User: A glutamate sits amid an acidic, helical face of my target, a DUF4363 family protein from Bacillaceae. How does my nanobody meet it?

Target: MAKRSLFFVLMILLSGCTTKIGEDVFITQVDELELALDQQDWNQITHYAEELKTVYQDEKWKIQLIGDEGEYEGLLESINKLIAATKEKDIKNVRMELASTKTLIEDIYSL

Starting nanobody: EVQLVESGGGVVQPGGSLRLSCAASGFTISTYNMYWYRQAAGIERELIASINTDGGTLRVDSVKGRFTISRDNSENTMYLQMNSLRAEDTGLYYCTARLAPEFPVSSAQFLYWGQGTLVTVSS

Backbone model:
């Protein structure tokens, strides 16, 4: 299973198009969270922030192949800080951590 | 076999209306959150509207009151009703489908993109 999965991921990564698709998975979630923040609906804000962690967990094996450890561990840390800020309804810190999260995503997928 | 196909784009005058459709084939949209993105020339694409699996919607402020997103799971299609169109609404409109997080990614593709439909608002 892991050997065949690794082979498929390596084939996909060599195309270049896969890195764009993987980045889009995260960026679409960030976009939706930014939209929810503009409306200040804290139930939706918290929900979409927690979804970002789910996306990270689902994509973790792929980003471990293309990013260095500092980048993807930093991404997880930023997502956890983001979630904590949403639970405190600290809109300033949510916006700051979301900006950091977006930068880390872009760095991981940069070619 | 699997695809999202946008339709309904065209040329309209300012103040006009268009209805965009995003038809899915090869998968069912019922477990997917659906999105409309817009990309004007020389600008990064932007999310303009979203609709979740329960029908909850979000829209950017610039289209509130003018655009309405909707979905019809029985027709496997999402829609964008665009009213009171302005020149700044000109661009390539893409739909996307992202598997809702409460559903496992085991055998389903997480994210689909359409090819886009062009909307031109000009006098």
């Amino acid at each position: 299973m892991a050997k065949r999965s690794l082979f498929f991921v390596l084939m996909i990564l060599l195309s270049g198009c896969t890195t764009k698709i993987g980045e889009d998975v995260f960026i679409t979630q960030v976009d939706e969270l930014e939209l929810a923040l503009d409306q200040q609906d804290w139930n939706q804000i918290t929900h979409y922030a927690e979804e970002l962690k789910t996306v990270y967990q689902d994509e973790k094996w792929k980003i471990q192949l293309i990013g260095d450890e500092g980048e993807y561990e930093g991404l997880l840390e930023s997502i956890n800080k983001l979630i904590a800020a949403t639970k405190e309804k600290d809109i300033k810190n949510v916006r700051m951590e979301l900006a950091s999260t977006k930068t880390l995503i872009e760095d991981i997928y940069s070619l | 076999e699997v695809q999202l196909v946008e339709s309904g784009g065209g040329v309209v005058q300012p103040g006009g209306s268009l209805r965009l459709s995003c038809a899915a084939s090869g998968f069912t949209i019922s477990t997917y959150n659906m999105y409309w993105y817009r990309q004007a020339a020389g600008i990064e694409r932007e999310l303009i509207a979203s609709i979740n699996t329960d029908g909850g919607t979000l829209r950017v402020d610039s289209v509130k009151g003018r655009f309405t997103i909707s979905r019809d799971n029985s027709e496997n299609t999402m829609y964008l009703q665009m009213n009171s169109l302005r020149a700044e609404d000109t661009g390539l409109y893409y739909c996307t489908a992202r598997l809702a997080p409460e559903f496992p990614v085991s055998s389903a593709q997480f994210l689909y993109w359409g090819q886009g439909t062009l909307v031109t608002v000009s006098s």

Advisor: Every structure and effect here is predicted, and none rests on a binding measurement. Numbering runs sequentially along each chain, without an antibody scheme.

That glutamate, target Glu32, accepts hydrogen bonds from binder Tyr35 and Ser50 and forms a salt bridge with binder Arg98. To one side, binder Leu58 rests against target Leu35 and Tyr48. To the other, binder Phe110 and Leu111 cover target Val25.

User: Is the Leu58Thr variant expected to keep, gain or lose binding?

Advisor: It is likely to lose a great deal. Leu58, in CDR2, lies against target Leu35 and Tyr48, whereas the variant has no reliable bound position. Threonine is shorter and more polar, so it probably covers this hydrophobic patch poorly.

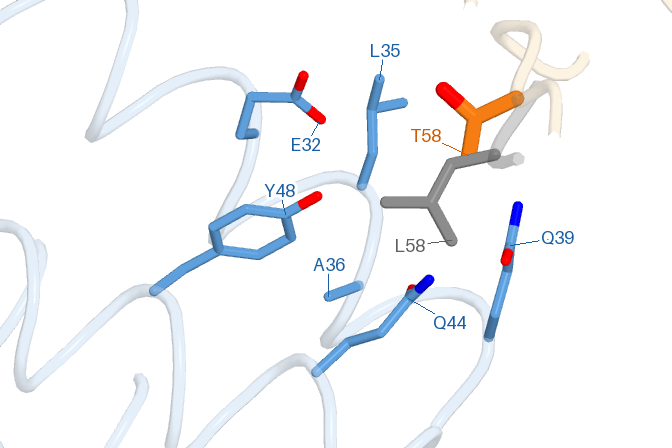
Leu58Thr near target Leu35 and Tyr48, with the old side chain gray, the new one orange and target residues blue. Throughout, dashed lines are the polar contacts of just the one model drawn; only those that persist from model to model count as bonds in the text.

User: Does Arg98Gly/Phe110Leu reduce affinity?

Advisor: Yes, predicted affinity decreases. In CDR3, Arg98 bonds to target Thr28, Gln29 and Glu32, while Phe110 touches target Val25 and Val55. The variant cannot be placed with confidence. Glycine removes the whole charged side chain, a plausible cause, though this pair alone cannot separate the swaps.

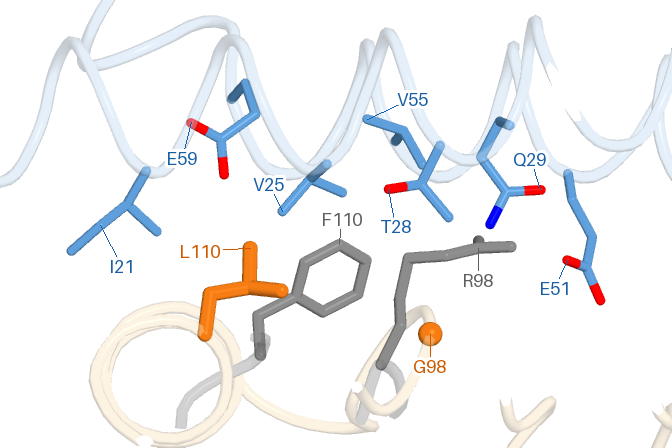
Arg98Gly/Phe110Leu with target Val25, Thr28, Gln29 and Val55.

User: Compare Phe110Leu alone with the starting design: which binds more tightly?

Advisor: The variant does in the predictions, and it becomes the current lead. Leucine keeps the contact with target Val25 and gives up Val55. The smaller side chain may fit more easily, but the contacts do not explain the gain. The previous loss now points to Arg98Gly.

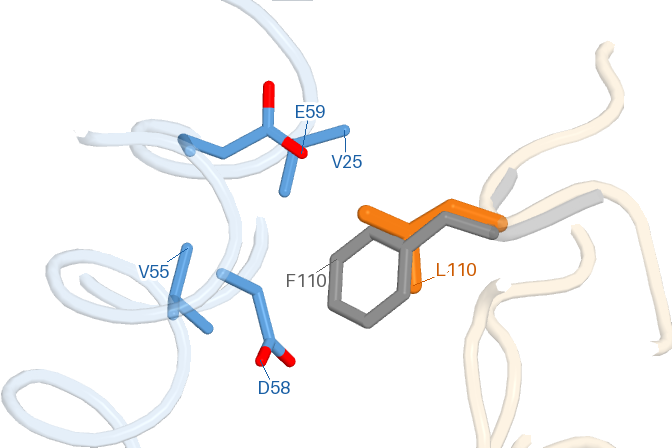
Phe110Leu beside target Val25 and Val55.

User: What's the binding outcome of Leu58Met/Arg98Leu?

Advisor: A large predicted reduction. In the current lead, Leu58 meets target Leu35, Ala36 and Tyr48, and Arg98 pairs with target Glu32. No dependable complex emerges for the variant. Leucine cannot replace a salt bridge and methionine is more flexible than leucine, so either swap could contribute.

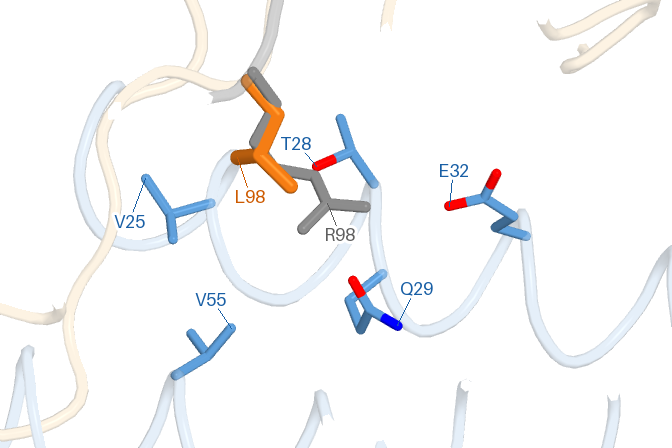
Arg98Leu overlaid on the earlier design's pose, near target Thr28, Gln29 and Glu32.

User: Is Val105Tyr/Leu111Ala a poorer binder than the current lead?

Advisor: Yes, it is expected to be far poorer. In CDR3, Val105 touches target Asp58, and Leu111 lies over target Asp24 and Val25. The variant's placement is uncertain. Alanine may leave Val25 exposed, or tyrosine may crowd the loop.

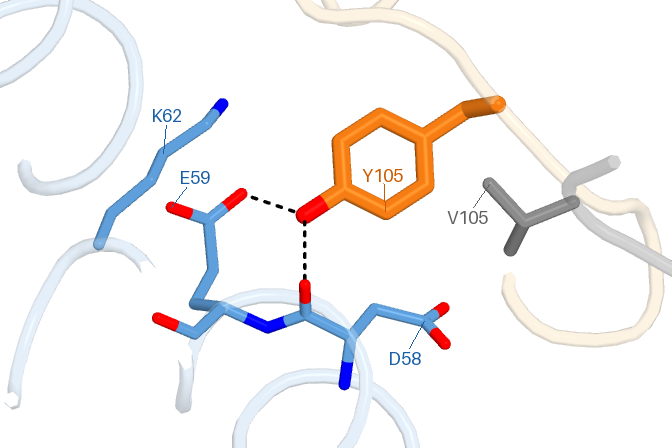
Val105Tyr near target Asp58, Glu59 and Lys62.

User: Would Pro104His/Ser107Gly strengthen the binder's grip?

Advisor: Yes, it strengthens modelled binding, and both swaps join the current lead. Neither original CDR3 residue touches the target consistently. His104 now rests against target Asp58 and hydrogen-bonds to it, offering a donor that proline lacks. Gly107 makes no lasting contact, while binder Trp113 gains one with target Thr28. The histidine is a plausible explanation, but its effect is not isolated.

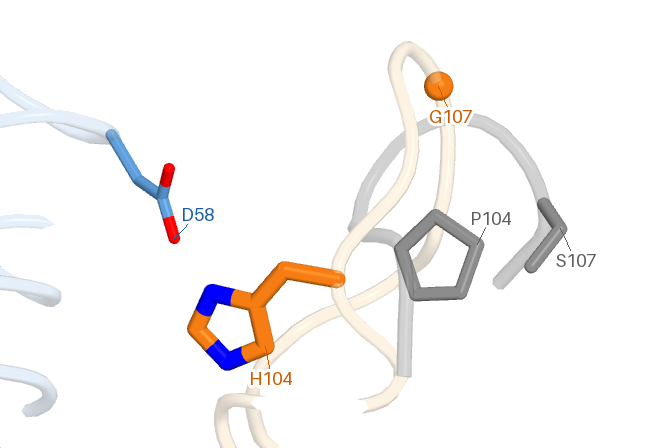
Pro104His/Ser107Gly with target Asp58.

User: Should I expect Arg98Gly alone to keep, gain or lose binding?

Advisor: Expect it to lose binding heavily. Arg98 hydrogen-bonds to target Thr28 and Gln29 and offsets the charge of Glu32. With glycine, no convincing pose remains, probably because those bonds are impossible and the loop is looser.

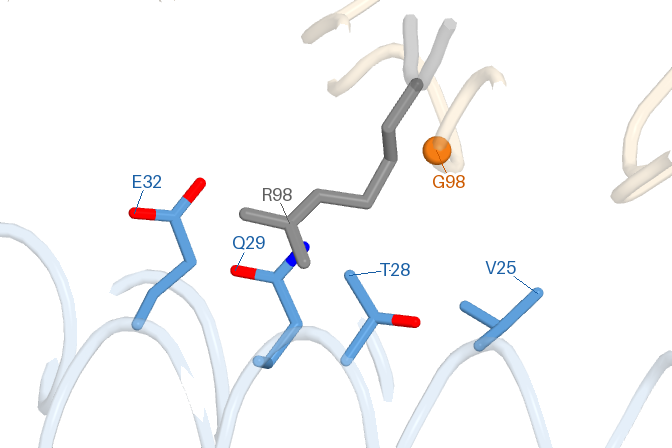
Arg98Gly facing target Thr28, Gln29 and Glu32.

User: Does Leu58Val reduce affinity?

Advisor: Yes, computed affinity falls. Leucine reaches target Leu35, Ala36, Gln44 and Tyr48. Valine keeps Leu35 and picks up Gln39 but loses the rest. It is still hydrophobic, which suggests that reach matters here too.

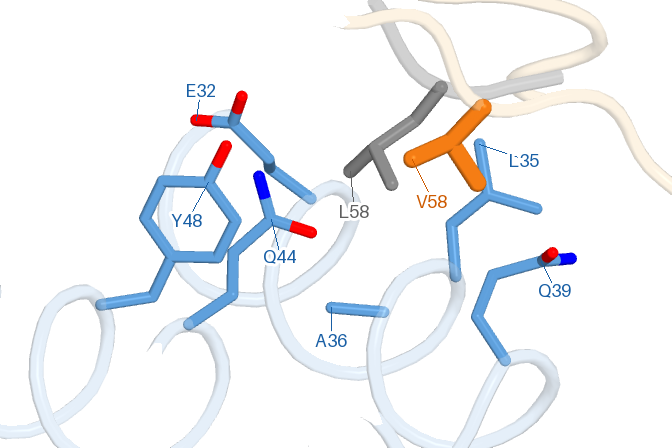
Leu58Val among target Leu35, Ala36, Gln39, Gln44 and Tyr48.

User: Which binds more tightly, Tyr35Leu/Pro101Leu or the current lead?

Advisor: The variant, by a wide predicted margin, so both swaps are carried forward. In CDR3, Leu101 keeps proline's contacts with target Glu51 and Thr54 and extends to Val55. In CDR1, binder Leu35 still touches target Glu32 but lacks tyrosine's hydrogen bond.

Binder Ser50 and Leu58 also settle against Glu32, while Arg98 loses its hydrogen bond to target Gln29 and His104 its packing against target Asp58. Better nonpolar fit may outweigh those losses, though neither swap can take the credit alone.

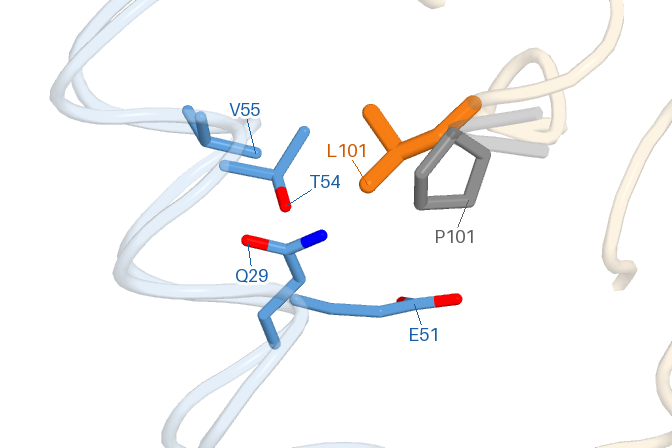
Pro101Leu beside target Glu51, Thr54 and Val55.

User: What happens to binding with Leu58His/Leu110Phe?

Advisor: A steep drop is predicted. Leu58 now nestles among target Glu32, Leu35, Ala36, Gln44 and Tyr48, and Leu110 touches target Val25. The variant has no trustworthy pose. Histidine brings a polar ring to leucine's niche, and phenylalanine undoes an earlier gain, so both may hurt.

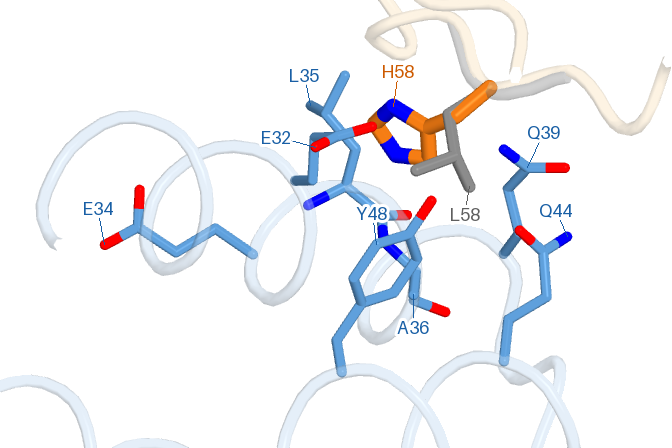
Leu58His overlaid on the earlier design's pose, near target Leu35, Ala36 and Tyr48.

User: Is Arg59Phe/Arg98Lys a poorer binder than the current lead?

Advisor: Yes, poorer as modelled. Arg59, in CDR2, only grazes target Leu35 and Gln39, while Phe59 makes a backbone hydrogen bond to Gln39. Lys98 keeps the salt bridge to target Glu32 and hydrogen-bonds to Gln29, but drops arginine's contacts with Val25 and Thr28. Binder Ser50 also lets go of Glu32. Charge alone may not replace arginine's broad bonding group, although the other swap clouds that reading.

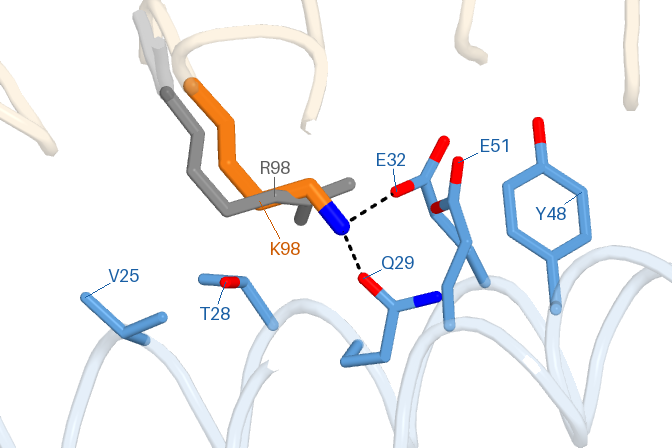
Arg98Lys with target Val25, Thr28, Gln29 and Glu32.

User: Would Leu58Asn/Arg59Tyr strengthen the grip?

Advisor: No, the predicted grip weakens. Asn58 touches target Leu35 and hydrogen-bonds to Gln44, but gives up Glu32, Ala36 and Tyr48. Tyr59 makes a backbone hydrogen bond to target Gln39. Elsewhere, binder Ser50 loses its bond to Glu32, Arg98 shifts its hydrogen bond from target Thr28 to Gln29, and binder Glu102 nears the like-charged target Glu51. The new bonds apparently do not repay these costs.

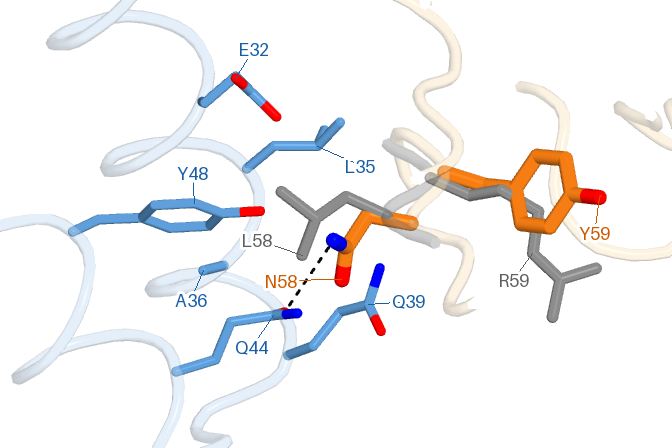
Leu58Asn/Arg59Tyr near target Leu35, Gln39, Gln44 and Tyr48.

User: Is Asp54Gly/Leu58Phe expected to keep, gain or lose binding?

Advisor: It is expected to lose much of it. Asp54, in CDR2, has no stable target contact, whereas Leu58 fits between target Leu35, Tyr48 and their neighbours. How the variant would sit is unresolved. Phenylalanine may be too bulky, though glycine could also unsettle the loop.

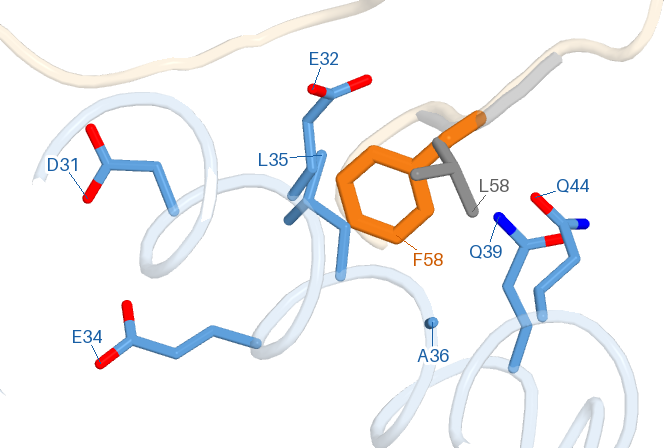
Leu58Phe overlaid on the earlier design's pose, near target Glu32, Leu35 and Ala36.

User: Does Leu111Tyr reduce affinity?

Advisor: Yes, predicted affinity falls sharply. Tyrosine keeps leucine's contacts with target Asp24 and Val25 and adds Thr28, but binder Trp113 loses its own contact with Thr28. The larger ring may displace that framework neighbour, though the contacts hardly account for so large a loss.

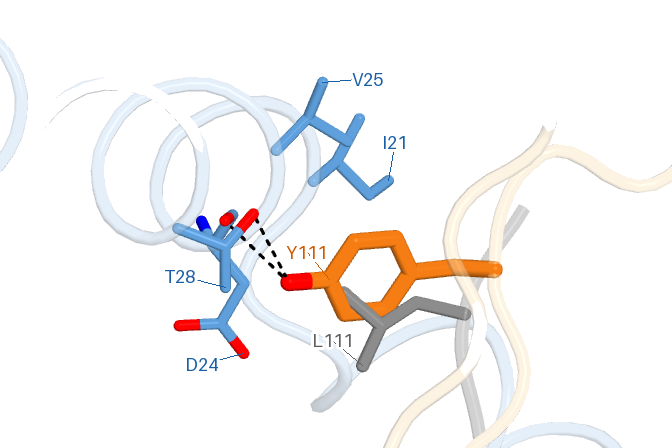
Leu111Tyr beside target Asp24, Val25 and Thr28.

User: Compare Leu58Arg/Leu110Met with the current lead: which binds more tightly?

Advisor: The current lead, according to the predictions. Arg58 retains target Leu35 and Ala36 and adds Gln39, but leaves Glu32, Gln44 and Tyr48. Met110 touches target Val25 as leucine does. Binder Asn52 gains a hydrogen bond to target Tyr48, and Arg98 gains bonds to target Gln29 and the Val25 backbone. However, Arg98 loses its salt bridge to Glu32, which may matter more.

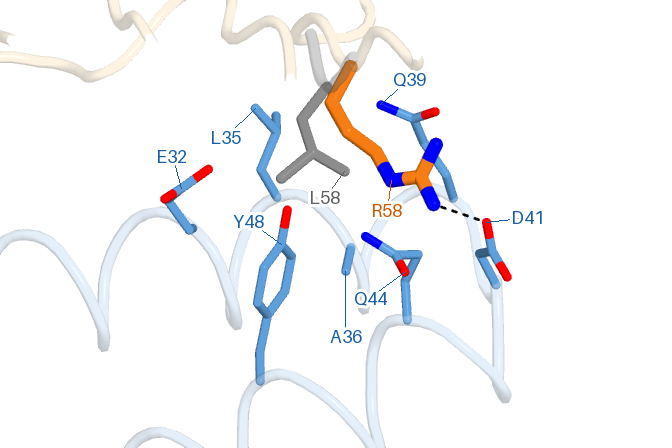
Leu58Arg among target Leu35, Ala36, Gln39 and Tyr48.

User: What's the outcome of Leu35Tyr/Leu58Tyr in the binder?

Advisor: A large reduction in computed binding. Both leucines touch target Glu32, with Leu58 also filling the patch by target Tyr48. The variant finds no settled position. Aromatic rings may overcrowd this area, but their separate effects are unknown.

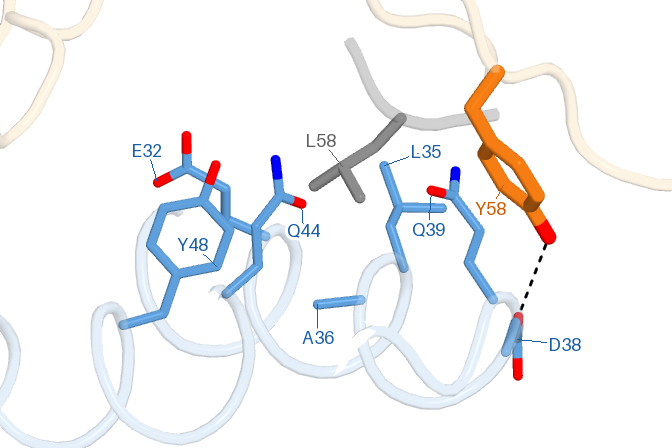
Leu58Tyr near target Glu32, Leu35 and Tyr48.

User: Is Leu35Thr/Arg98Tyr a poorer binder than the current lead?

Advisor: Yes, it is predicted to be much poorer. Binder Leu35 and Arg98 both meet target Glu32, and replacing them leaves no credible complex. Threonine offers less nonpolar surface and tyrosine has no positive charge, so the hold on that glutamate probably suffers.

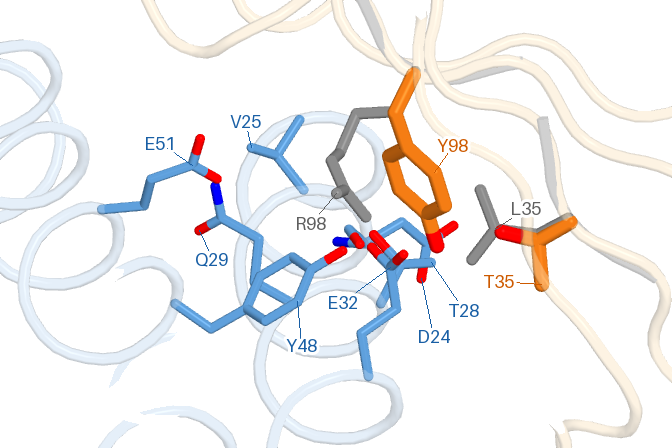
Leu35Thr/Arg98Tyr overlaid on the earlier design's pose, near target Thr28, Gln29 and Glu32.

User: Would Arg98Met/Leu101Tyr strengthen the grip?

Advisor: No, it greatly weakens the modelled grip. Met98 lies along target Val25, Thr28 and Gln29 without arginine's hydrogen bond or salt bridge. Tyr101 keeps target Glu51 and Thr54, adds a backbone hydrogen bond to Glu51, and trades Val55 for His47. Binder Ser50 and Leu58 lose their packing against target Glu32, and binder Glu102 approaches Glu51. Lost charge pairing and poorer fit may both contribute.

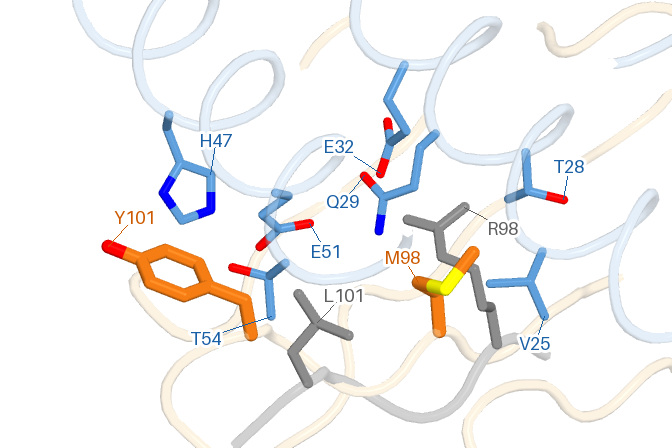
Arg98Met/Leu101Tyr with target Gln29, Glu32, His47, Glu51 and Thr54.

User: Which design comes out best overall?

Advisor: The one carrying Tyr35Leu/Pro101Leu/Pro104His/Ser107Gly/Phe110Leu. It is predicted to bind far better than the start, with a confidently modelled interface.

Final nanobody: EVQLVESGGGVVQPGGSLRLSCAASGFTISTYNMLWYRQAAGIERELIASINTDGGTLRVDSVKGRFTISRDNSENTMYLQMNSLRAEDTGLYYCTARLALEFHVSGAQLLYWGQGTLVTVSS

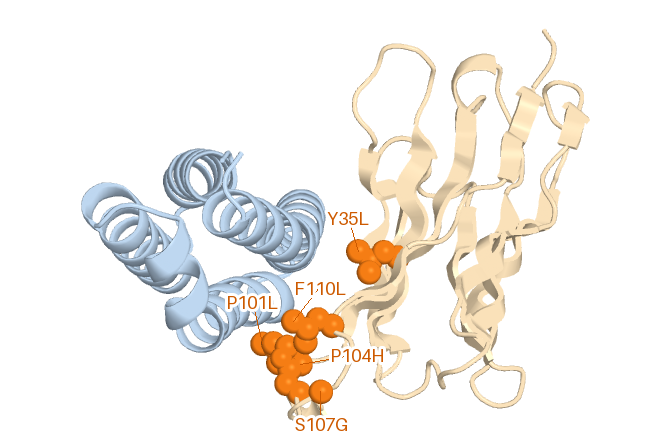
The whole final complex, with the target pale blue, the binder pale orange and side chains that differ from the start as orange spheres.

User: What does this target want from a binder?

Advisor: The predictions favor a central charge pair surrounded by leucine-sized packing. Binder Arg98 supplies the charge for target Glu32 and a hydrogen bond to Thr28, while binder Leu58 fills the patch around target Leu35, Ala36 and Tyr48. Every variant replacing either fares worse, though many carry a second swap.

They also favor binder Leu110 and Leu111 over target Val25. Binder Leu35 and Leu101, meeting target Glu32 and Val55 respectively, are supported as a pair, as are His104 and Gly107. The framework adds Tyr37 against target Asp31, and Arg45 and Trp113 against target Asp24, although no variant tests them.

The predictions argue against shorter, polar or aromatic side chains at binder position 58, against giving up arginine at 98, and against aromatic rings at 110 or 111. On this surface, they favor preserving the central salt bridge and snug aliphatic contacts over adding hydrogen bonds at their expense.